The target is shikimate kinase from Fulvivirga.

Target sequence: MRLPDKVILIGMPGSGKTTLGKQIAESLSLPFFDLDSIIESSAGKSIKSIFEDEGEEYFRKVESEAVKKFLSDHSKFIMSSGGGTPCFFDNMDRMVEVATVVFIDVPETTLVDRLHTTNITERPLLSGVGLTEKIKNTLYKRRVFYEKAHFTITGTNISSSEVMRLLEKEA

Starting nanobody, numbered sequentially along the chain: QVQLVESGGGLVQSGDSLRLSCTASGRPISLFRTGWYRQAPGKRRELVADINFARIIYYADSVKGRFTISRDNTKDTVYLQMNSLKPEDTAVYYCNADNGYDFEGYWGKGTQVTVSS

Predicted complex (target, then binder):
């Protein structure tokens, strides 16, 4: 069976998309791309800085243009998208038309644990009590978009081998 | 550097209305997803309502039809109109603003709402 050569990983922040994407790309000898890193390189500043300076509406427009350009410029890839990328404009429609889209569905409790740890190590937690509810509500709102993916893999510790086996079975 | 100041809380009777306001300073409120959370004694802080940059609104099931969130970008203020208040609505109400990307955000100090029977 032939594995696809255009794969996009989607899912919440903390799902491990970037790590999985790098591992899959190495295994398949395909180039790996992180959409957020592409946006940051093009803008010359971090996504956090883009939001602080310009706001979410501006960022989502820049993100949508980056999706269009990426899909036009690349013929083989493993790409990890941003957590919100599938949820705005026609981004999800474009991605599913061009590539095999896989939703990395990590339970919210695991997402909370991973993101809480990041917040502790990078900044003081002043609102840690609210983090669980923010993640829960965000995932609830986004799930309808994520489930438009060709494939969904659910689990706490999803391996690149599991993703590749799924892609092979469904090819 | 966003500072959020809530106002409009108080003691009211069941069936009454209150309007909460949250005014942002330091940055325009339009840059954020903004909303209201509440925390009753001994309970977790829960989302009541939020509104994003595209004016897409979410309400918790417990408040649908009774509460209305709105935002005035020219005054940098988000509002929560609370109608048909019940004793179960008693809580500290917190304003929140976050960037919508990585859950990094800001909280106000809260305003007490107490609904007596």
């Amino acid at each position: 069976m032939r594995l696809p050569d255009k794969v996009i990983l989607i899912g919440m922040p903390g799902s491990g998309k970037t790590t999985l994407g790098k591992q899959i790309a190495e295994s398949l000898s395909l180039p790996f791309f992180d959409l957020d890193s592409i946006i940051e390189s093009s803008a010359g500043k971090s996504i956090k800085s883009i939001f602080e300076d310009e706001g979410e509406e501006y960022f989502r427009k820049v993100e949508s243009e980056a999706v269009k350009k990426f899909l036009s410029d690349h013929s083989k890839f493993i790409m990890s998208s941003g957590g919100g990328t599938p949820c705005f404009f026609d981004n999800m429609d474009r991605m599913v038309e061009v590539a095999t889209v896989v939703f990395i569905d990590v339970p919210e409790t695991t997402l909370v644990d991973r993101l809480h740890t990041t917040n502790i190590t990078e900044r003081p937690l002043l609102s840690g009590v609210g983090l669980t509810e923010k993640i829960k509500n965000t995932l609830y709102k986004r799930r309808v978009f994520y489930e438009k993916a060709h494939f969904t893999i659910t689990g706490t510790n999803i391996s690149s081998s599991e993703v590749m086996r799924l892609l092979e079975k469904e090819a | 550097q966003v500072q959020l100041v809530e106002s409009g809380g108080g003691l009211v009777q069941s069936g009454d209305s209150l309007r909460l306001s949250c005014t942002a300073s330091g940055r325009p409120i339009s840059l954020f997803r903004t909303g209201w959370y509440r925390q009753a004694p001994g309970k977790r802080r829960e989302l009541v309502a939020d509104i994003n940059f595209a004016r897409i609104i979410y309400y918790a099931d417990s408040v649908k039809g009774r509460f209305t969130i709105s935002r005035d970008n020219t005054k940098d203020t988000v509002y929560l109109q609370m109608n048909s208040l019940k004793p179960e609505d008693t809580a500290v109400y917190y304003c929140n603003a976050d960037n919508g990307y990585d859950f990094e955000g800001y909280w106000g100090k809260g305003t007490q709402v107490t609904v007596s029977s």

All structures and binding effects here are computed and would need confirming by experiment.

## Trial 1: R33G

The binder's Arg33, in CDR1, sits close to the target's Lys141, another positive charge. Flagging R33G as probably tighter than the running best, which at this point is the starting design. Gly33 makes no lasting contact, so the gain likely comes from removing a repulsion. The swap is carried forward.

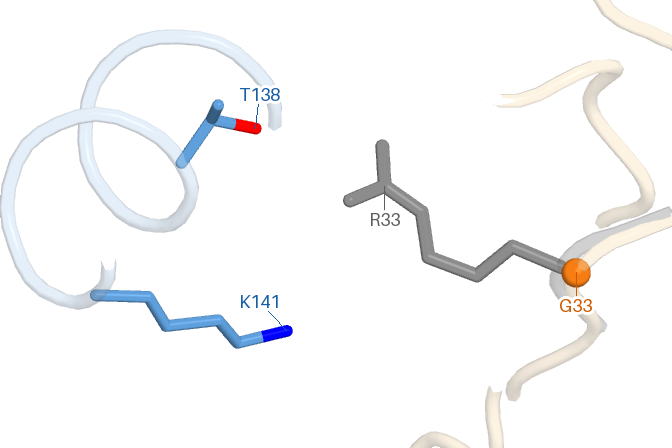
R33G near the target's Thr138 and Lys141, with the old side chain in gray, the new one in orange and target residues in blue. In every panel, a dashed line is a polar contact in that particular model; the text goes by what most predictions agree on, which may be fewer bonds.

## Trial 2: L31Y

Leu31, in the binder's CDR1, only grazes the target's Glu52, Glu54, Gly55 and Glu56. For this binder, L31Y is predicted to help binding. Tyr31 lies against the target's Asp53, Glu54 and Gly55, hydrogen-bonds to the Asp53 backbone and pairs backbone to backbone with Glu56. A broad ring with a polar tip plausibly suits this turn between helices better than leucine does. The swap stays.

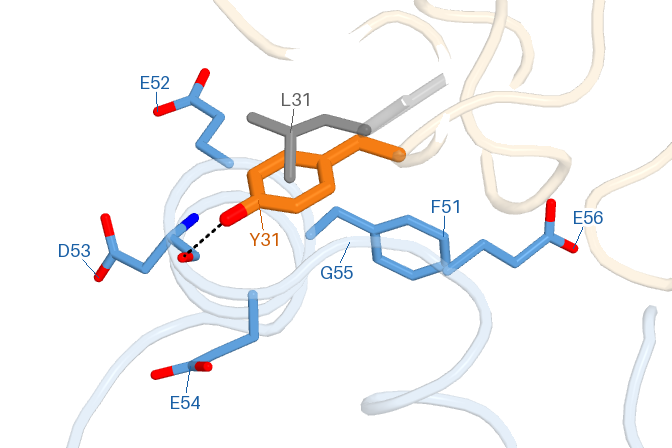
L31Y beside the target's stretch from Phe51 to Glu56.

## Trial 3: G33R

The binder's Gly33 now brushes the target's Glu56, and this swap restores arginine. It would seem that G33R leaves predicted affinity lower. Arg33 hydrogen-bonds to the target's Thr138 but again approaches Lys141. As in trial 1, the repulsion appears to dominate, and Gly33 remains.

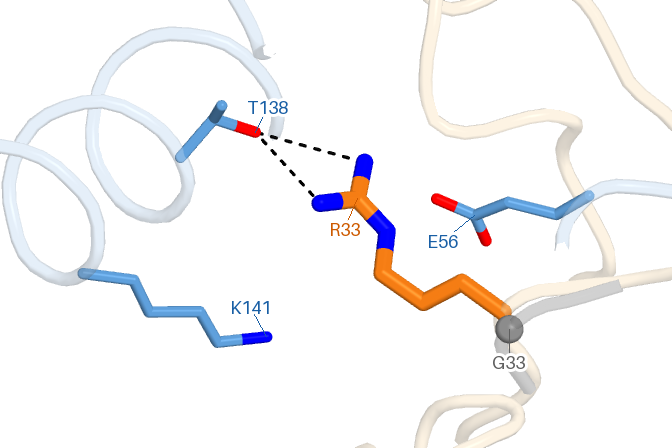
G33R with the target's Glu56, Thr138 and Lys141.

## Trial 4: P28S+I56F+D102T

The binder's Pro28 (CDR1) and Ile56 (CDR2) have no regular partners, while Asp102 (CDR3) forms a salt bridge with the target's Arg123. Note on P28S+I56F+D102T: predicted binding drops sharply. Phe56 reaches the target's Cys87, Phe88 and Phe145, but Ser28 and Thr102 engage nothing. The binder's Tyr31 also loses its hold on Asp53, and Arg27 stops resting on Glu52. The new aromatic contact may come at the expense of CDR1's fit, though no single swap can be blamed. None is kept.

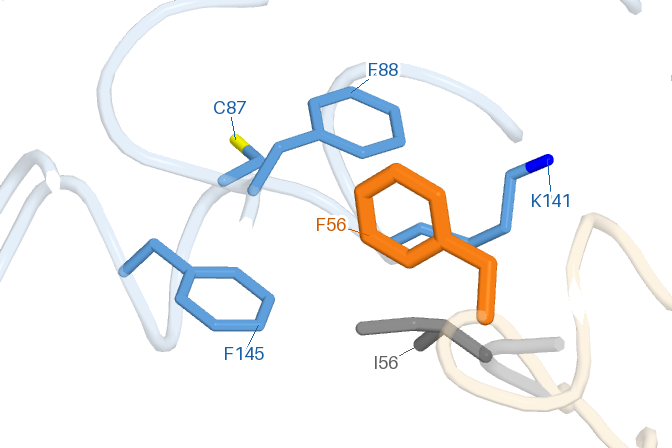
I56F near the target's Cys87, Phe88, Lys141 and Phe145, with the old binder laid onto the new pose.

## Trial 5: N52E

Asn52, in the binder's CDR2, has no stable target contact. Flagging N52E as probably looser than the running best. The new glutamate forms a salt bridge with the target's Lys141, and the binder's Phe53 gains Phe89, but its Phe103 loses Leu131. An ion pair may not repay the cost of shedding water and disturbing hydrophobic contacts elsewhere. Asn52 stays.

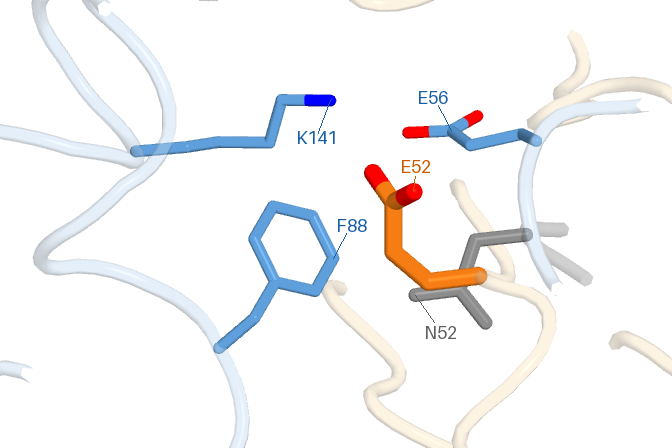
N52E among the target's Glu56, Phe88 and Lys141.

## Trial 6: R27Q+N52E+A54G

The binder's Arg27, in CDR1, rests on the target's Glu52 and hydrogen-bonds to its backbone, while Asn52 and Ala54 in CDR2 have no partners. For this binder, R27Q+N52E+A54G is predicted to hinder binding severely. Gln27 keeps only the hydrogen bond, the new glutamate again pairs with the target's Lys141, and Gly54 stays out of contact. N52E was unfavorable alone and likely contributes, but the contacts do not explain so large a drop. The set is discarded.

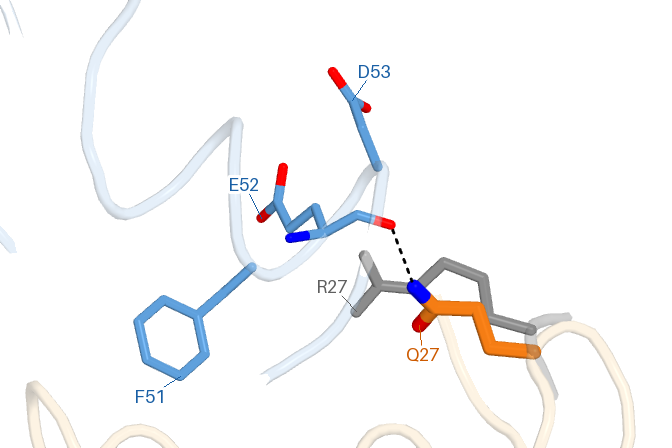
R27Q next to the target's Phe51, Glu52 and Asp53.

## Trial 7: Y58D

Tyr58, in the binder's CDR2, leans on the target's Tyr140. It would seem that Y58D leaves predicted affinity about where it was. Asp58 merely skims the target's Lys141, and the binder's Arg27 eases off Glu52. Meanwhile its framework Tyr37 meets Lys134 and Leu47 makes a backbone hydrogen bond to Glu133, so gains and losses may cancel. Tyr58 is retained.

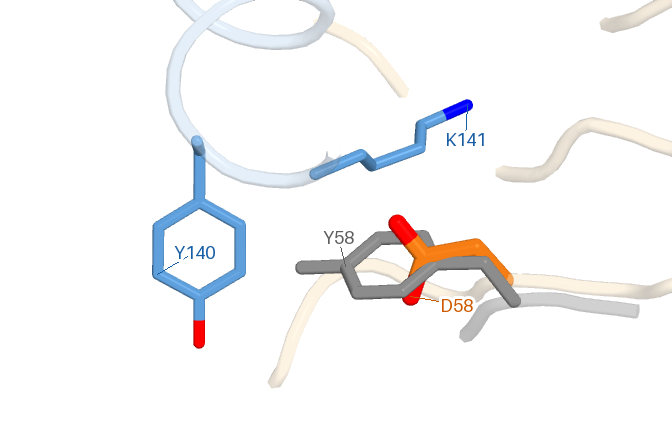
Y58D beside the target's Tyr140 and Lys141.

## Trial 8: R27L+Y31T+G33D

All these swaps fall in the binder's CDR1, where Arg27 holds the target's Glu52, Tyr31 spans Asp53 to Glu56, and Gly33 grazes Glu56. Note on R27L+Y31T+G33D: modelled binding falls steeply. Leu27 hardly reaches Glu52, Thr31 keeps only Gly55, and Asp33 puts a negative charge near Glu56. Lost backbone hydrogen bonds and added repulsion could both contribute. The running best is unchanged.

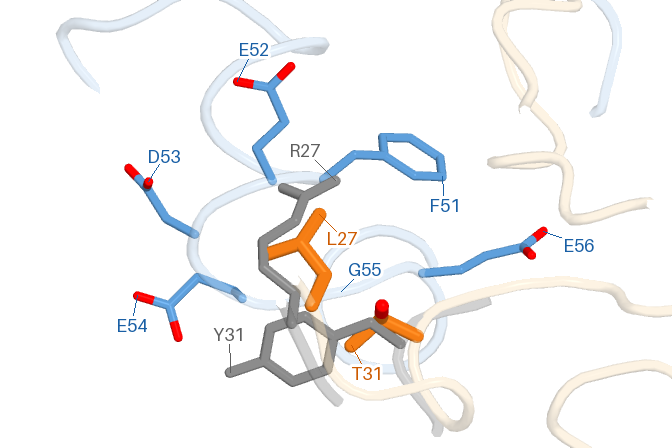
Y31T and R27L along the target's Phe51 to Glu56.

## Trial 9: D102N

The binder's Asp102, in CDR3, pairs with Arg123 on a target loop. Flagging D102N as probably indistinguishable from the running best. Asn102 has a similar shape but no charge, and makes no lasting contact. The salt bridge therefore seems to add little, which suggests its loss alone does not explain trial 4. Asp102 stays.

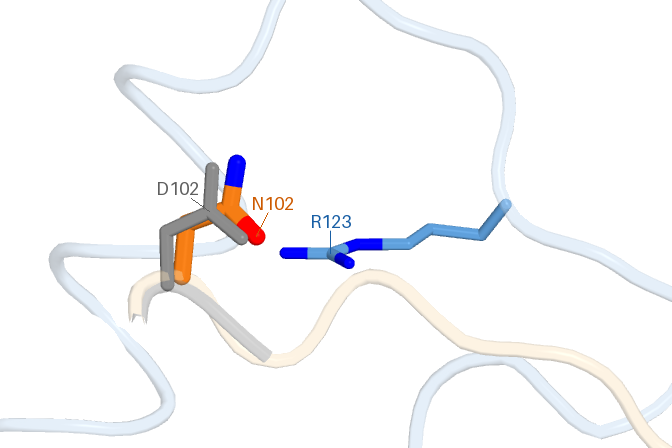
D102N near the target's Arg123.

## Trial 10: F53Y+N99V+Y101V

The binder's Phe53, in CDR2, sits against the target's Glu56, Glu57, Arg60 and Phe88. In CDR3, Asn99 touches Phe51, while Tyr101 contacts Asp36, Ile47 and Phe51 and hydrogen-bonds to Asp36. For this binder, F53Y+N99V+Y101V is predicted to help binding.

Tyr53 keeps the same neighbors, Val99 settles on the target's Lys48 and Glu52, and Val101 meets Ile47 and Phe59. The target's Glu52 also gains contact with the binder's Tyr31 and a hydrogen bond from Tyr106. Compact nonpolar side chains may let CDR3 sit better against these helices, although this trial cannot divide the credit. All three swaps are carried forward.

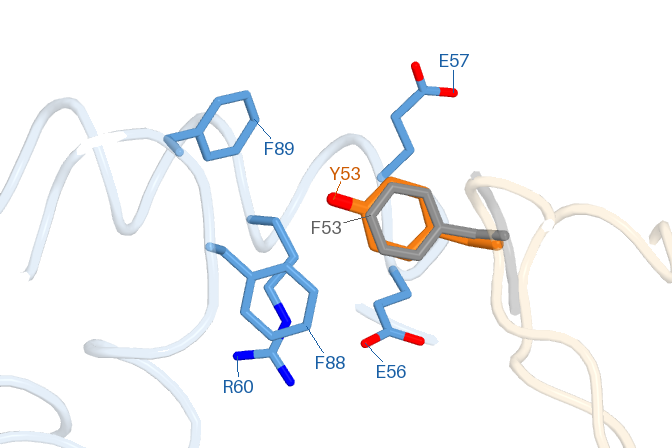
F53Y among the target's Glu56, Glu57, Arg60, Phe88 and Phe89.

## Trial 11: I56F+V99N+V101Y

The binder's Ile56 has no partner, Val99 lies on the target's Lys48 and Glu52, and Val101 on Ile47 and Phe59. It would seem that I56F+V99N+V101Y leaves predicted affinity much lower. Phe56 finds the target's Phe145, Asn99 returns to Phe51, and Tyr101 touches Ile47 and Phe51 and hydrogen-bonds to Asp36. The binder's Arg44 gains a salt bridge with Glu133 and its Asp50 presses on Lys141, but Tyr31 and Tyr106 both release Glu52. Undoing the valine arrangement is a plausible cause, with Phe56's share unknown. Nothing is kept.

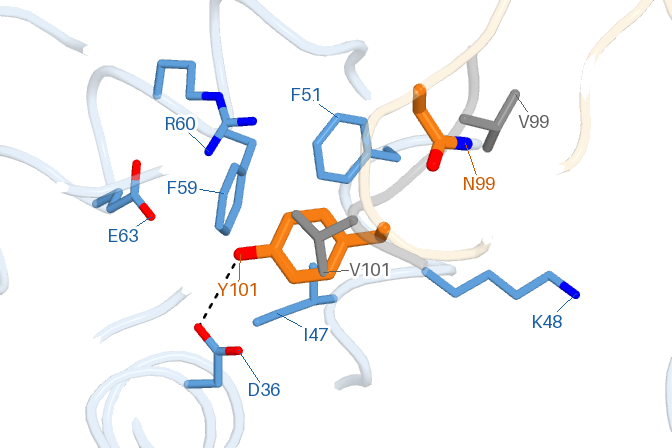
V101Y and V99N near the target's Asp36, Ile47, Lys48, Phe51 and Phe59.

## Trial 12: Y53F+I56F+G100T

The binder's Tyr53 occupies the target patch around Arg60 and Phe88, Ile56 is free, and Gly100 in CDR3 skims Ile47, Lys48 and Phe51. Note on Y53F+I56F+G100T: predicted binding goes down. Phe53 keeps the patch and Phe56 finds no partner. Thr100 contacts the target's Lys48 and the binder's Trp107 gains Gly130, but Val99 loses both Lys48 and Glu52. Threonine may displace its neighbor, though it is not tested alone. The running best stands.

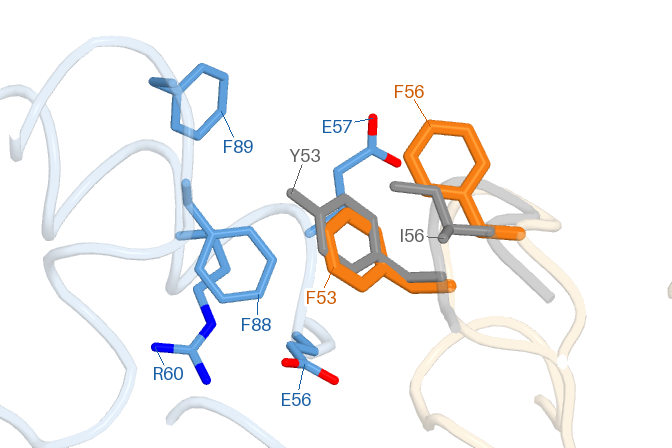
Y53F and I56F with the target's Glu56, Glu57, Arg60, Phe88 and Phe89.

## Trial 13: V101Y

The binder's Val101 nestles against the target's Ile47 and Phe59. Flagging V101Y as probably looser than the running best. Tyr101 keeps Ile47 and regains Asp36, hydrogen bond included, but gives up Phe59. This isolates one position from trial 10 and suggests that a small hydrophobic fit is worth more here than a longer reach to a polar partner. Val101 stays.

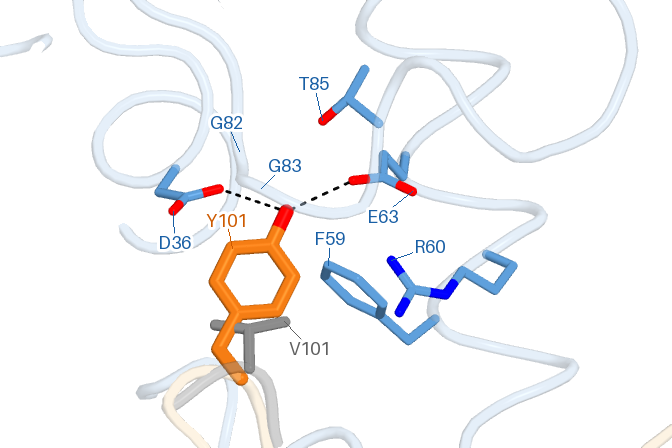
V101Y near the target's Asp36, Phe59, Arg60 and Glu63.

## Trial 14: Y31H+D98E+G100S

The binder's Tyr31 covers the target's Glu52 to Glu56, Asp98 in CDR3 forms a salt bridge with Lys134, and Gly100 lies just within reach of Ile47, Lys48 and Phe51. For this binder, Y31H+D98E+G100S is expected to hinder binding. His31 stays on the turn, hydrogen-bonding to the Phe51 and Glu52 backbone instead of Asp53. Glu98 keeps the bridge, and Ser100 only brushes Phe51. However, the binder's Val99 loses Glu52, and its Glu104 nears the like-charged Glu122 of the target. A shifted CDR3 may be responsible. The swaps are dropped.

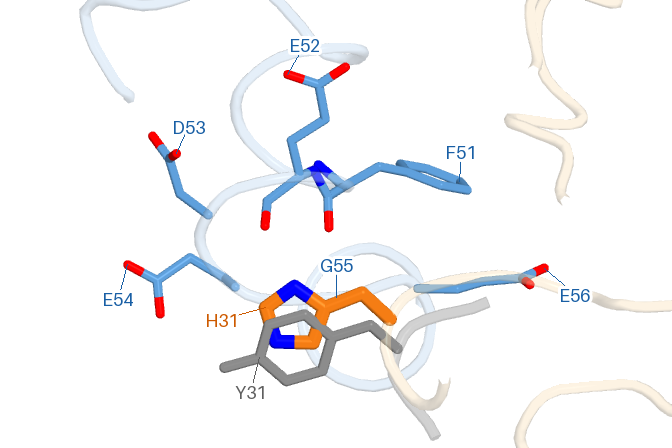
Y31H against the target's Phe51 to Glu56.

## Trial 15: R27Q

The binder's Arg27 now offers only its hydrogen bond to the backbone of the target's Glu52. It would seem that R27Q leaves computed affinity essentially unchanged. Gln27 loses that bond and scarcely meets Glu52, so the contact appears dispensable in this design. Arg27 is retained.

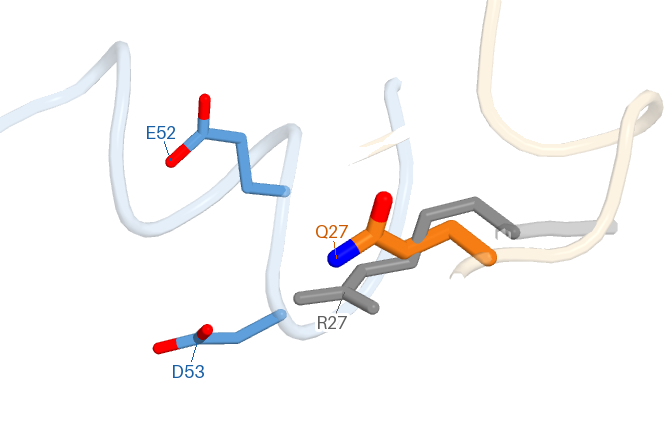
R27Q beside the target's Glu52 and Asp53.

## Trial 16: Y31N+N52L+Y53F

The binder's Tyr31 lies along the target's Glu52 to Glu56, Asn52 is unengaged, and Tyr53 contacts Glu56, Glu57, Arg60 and Phe88. Note on Y31N+N52L+Y53F: modelled binding goes down. Asn31 hydrogen-bonds to the backbone of the target's Glu52 and Glu56, but its close fit shrinks to Gly55. Leu52 just grazes Glu56, and Phe53 keeps the same partners. Reduced coverage of the turn is a likely contributor, though not an isolated one. None is adopted.

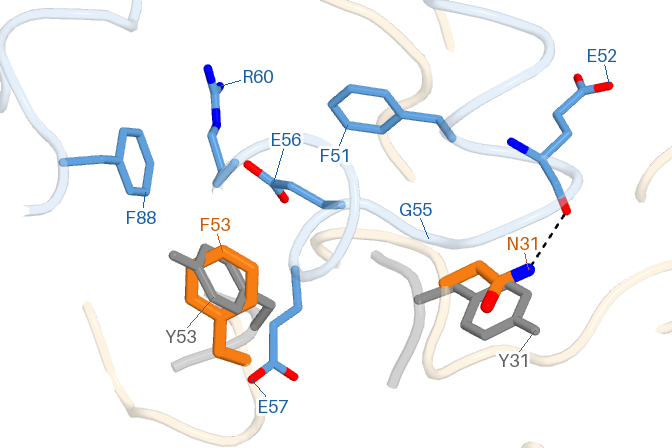
Y31N and Y53F with the target's Glu52, Gly55, Glu56, Arg60 and Phe88.

## Trial 17: D98S+V99K+D102G

In the binder's CDR3, Asp98 pairs with the target's Lys134, Val99 rests on Lys48 and Glu52, and Asp102 pairs with Arg123. Flagging D98S+V99K+D102G as probably far looser than the running best. The variant has no reliably predicted placement on the target, so its contacts cannot be read. Removing both acids and adding a lysine could be costly beside these positive target residues, but that is conjecture. The set is discarded.

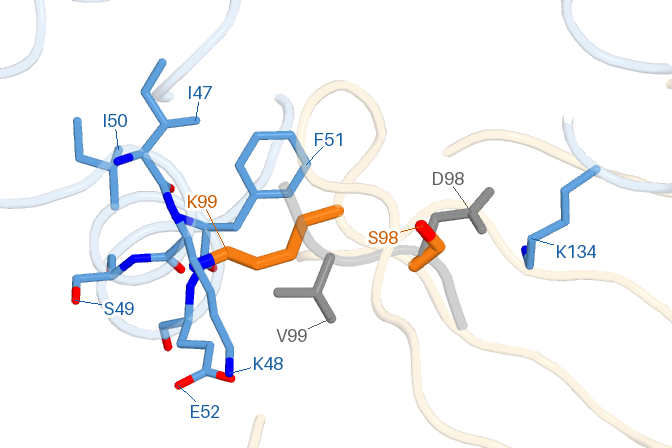
V99K and D98S near the target's Lys48, Glu52 and Lys134, with the variant laid onto the earlier design's pose.

## The resulting design

The overall best comes from trial 10 and carries L31Y+R33G+F53Y+N99V+Y101V. It is predicted to bind far better than the start, with moderate confidence in the modelled interface.

Final sequence: QVQLVESGGGLVQSGDSLRLSCTASGRPISYFGTGWYRQAPGKRRELVADINYARIIYYADSVKGRFTISRDNTKDTVYLQMNSLKPEDTAVYYCNADVGVDFEGYWGKGTQVTVSS

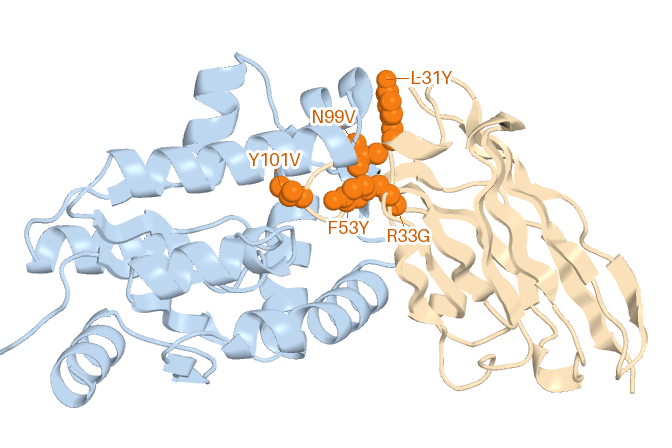
The final complex, with the target in pale blue, the binder in pale orange and side chains that differ from the start as orange spheres.

## What the predictions favor

The best-supported choices in the binder are tyrosine at 31, covering the target's Glu52 to Glu56 and bonding to its backbone; glycine rather than arginine at 33, near Lys141; and a compact valine at 101, against Ile47 and Phe59. Val99 on the target's Lys48 and Glu52, and Tyr53 by Arg60 and Phe88, belong to the favored combination but are never tested singly.

The binder's Phe103 fills a largely hydrophobic target patch including Met12, Leu115, Leu131 and Ile135, while its Asp50 and Asp98 pair with Lys141 and Lys134. These look worth preserving, though their individual value is untested. Binder positions 27, 58 and 102 each tolerate the single swap tried.

The predictions argue against like charges facing each other, glutamate at binder position 52 and tyrosine at 101. Phenylalanine at 56 and side chains at 100 also appear unfavorable, but only in combinations. A new salt bridge or hydrogen bond is no guarantee of predicted gain, and the favored design is one that keeps CDR1 and CDR3 seated together around the target's Glu52.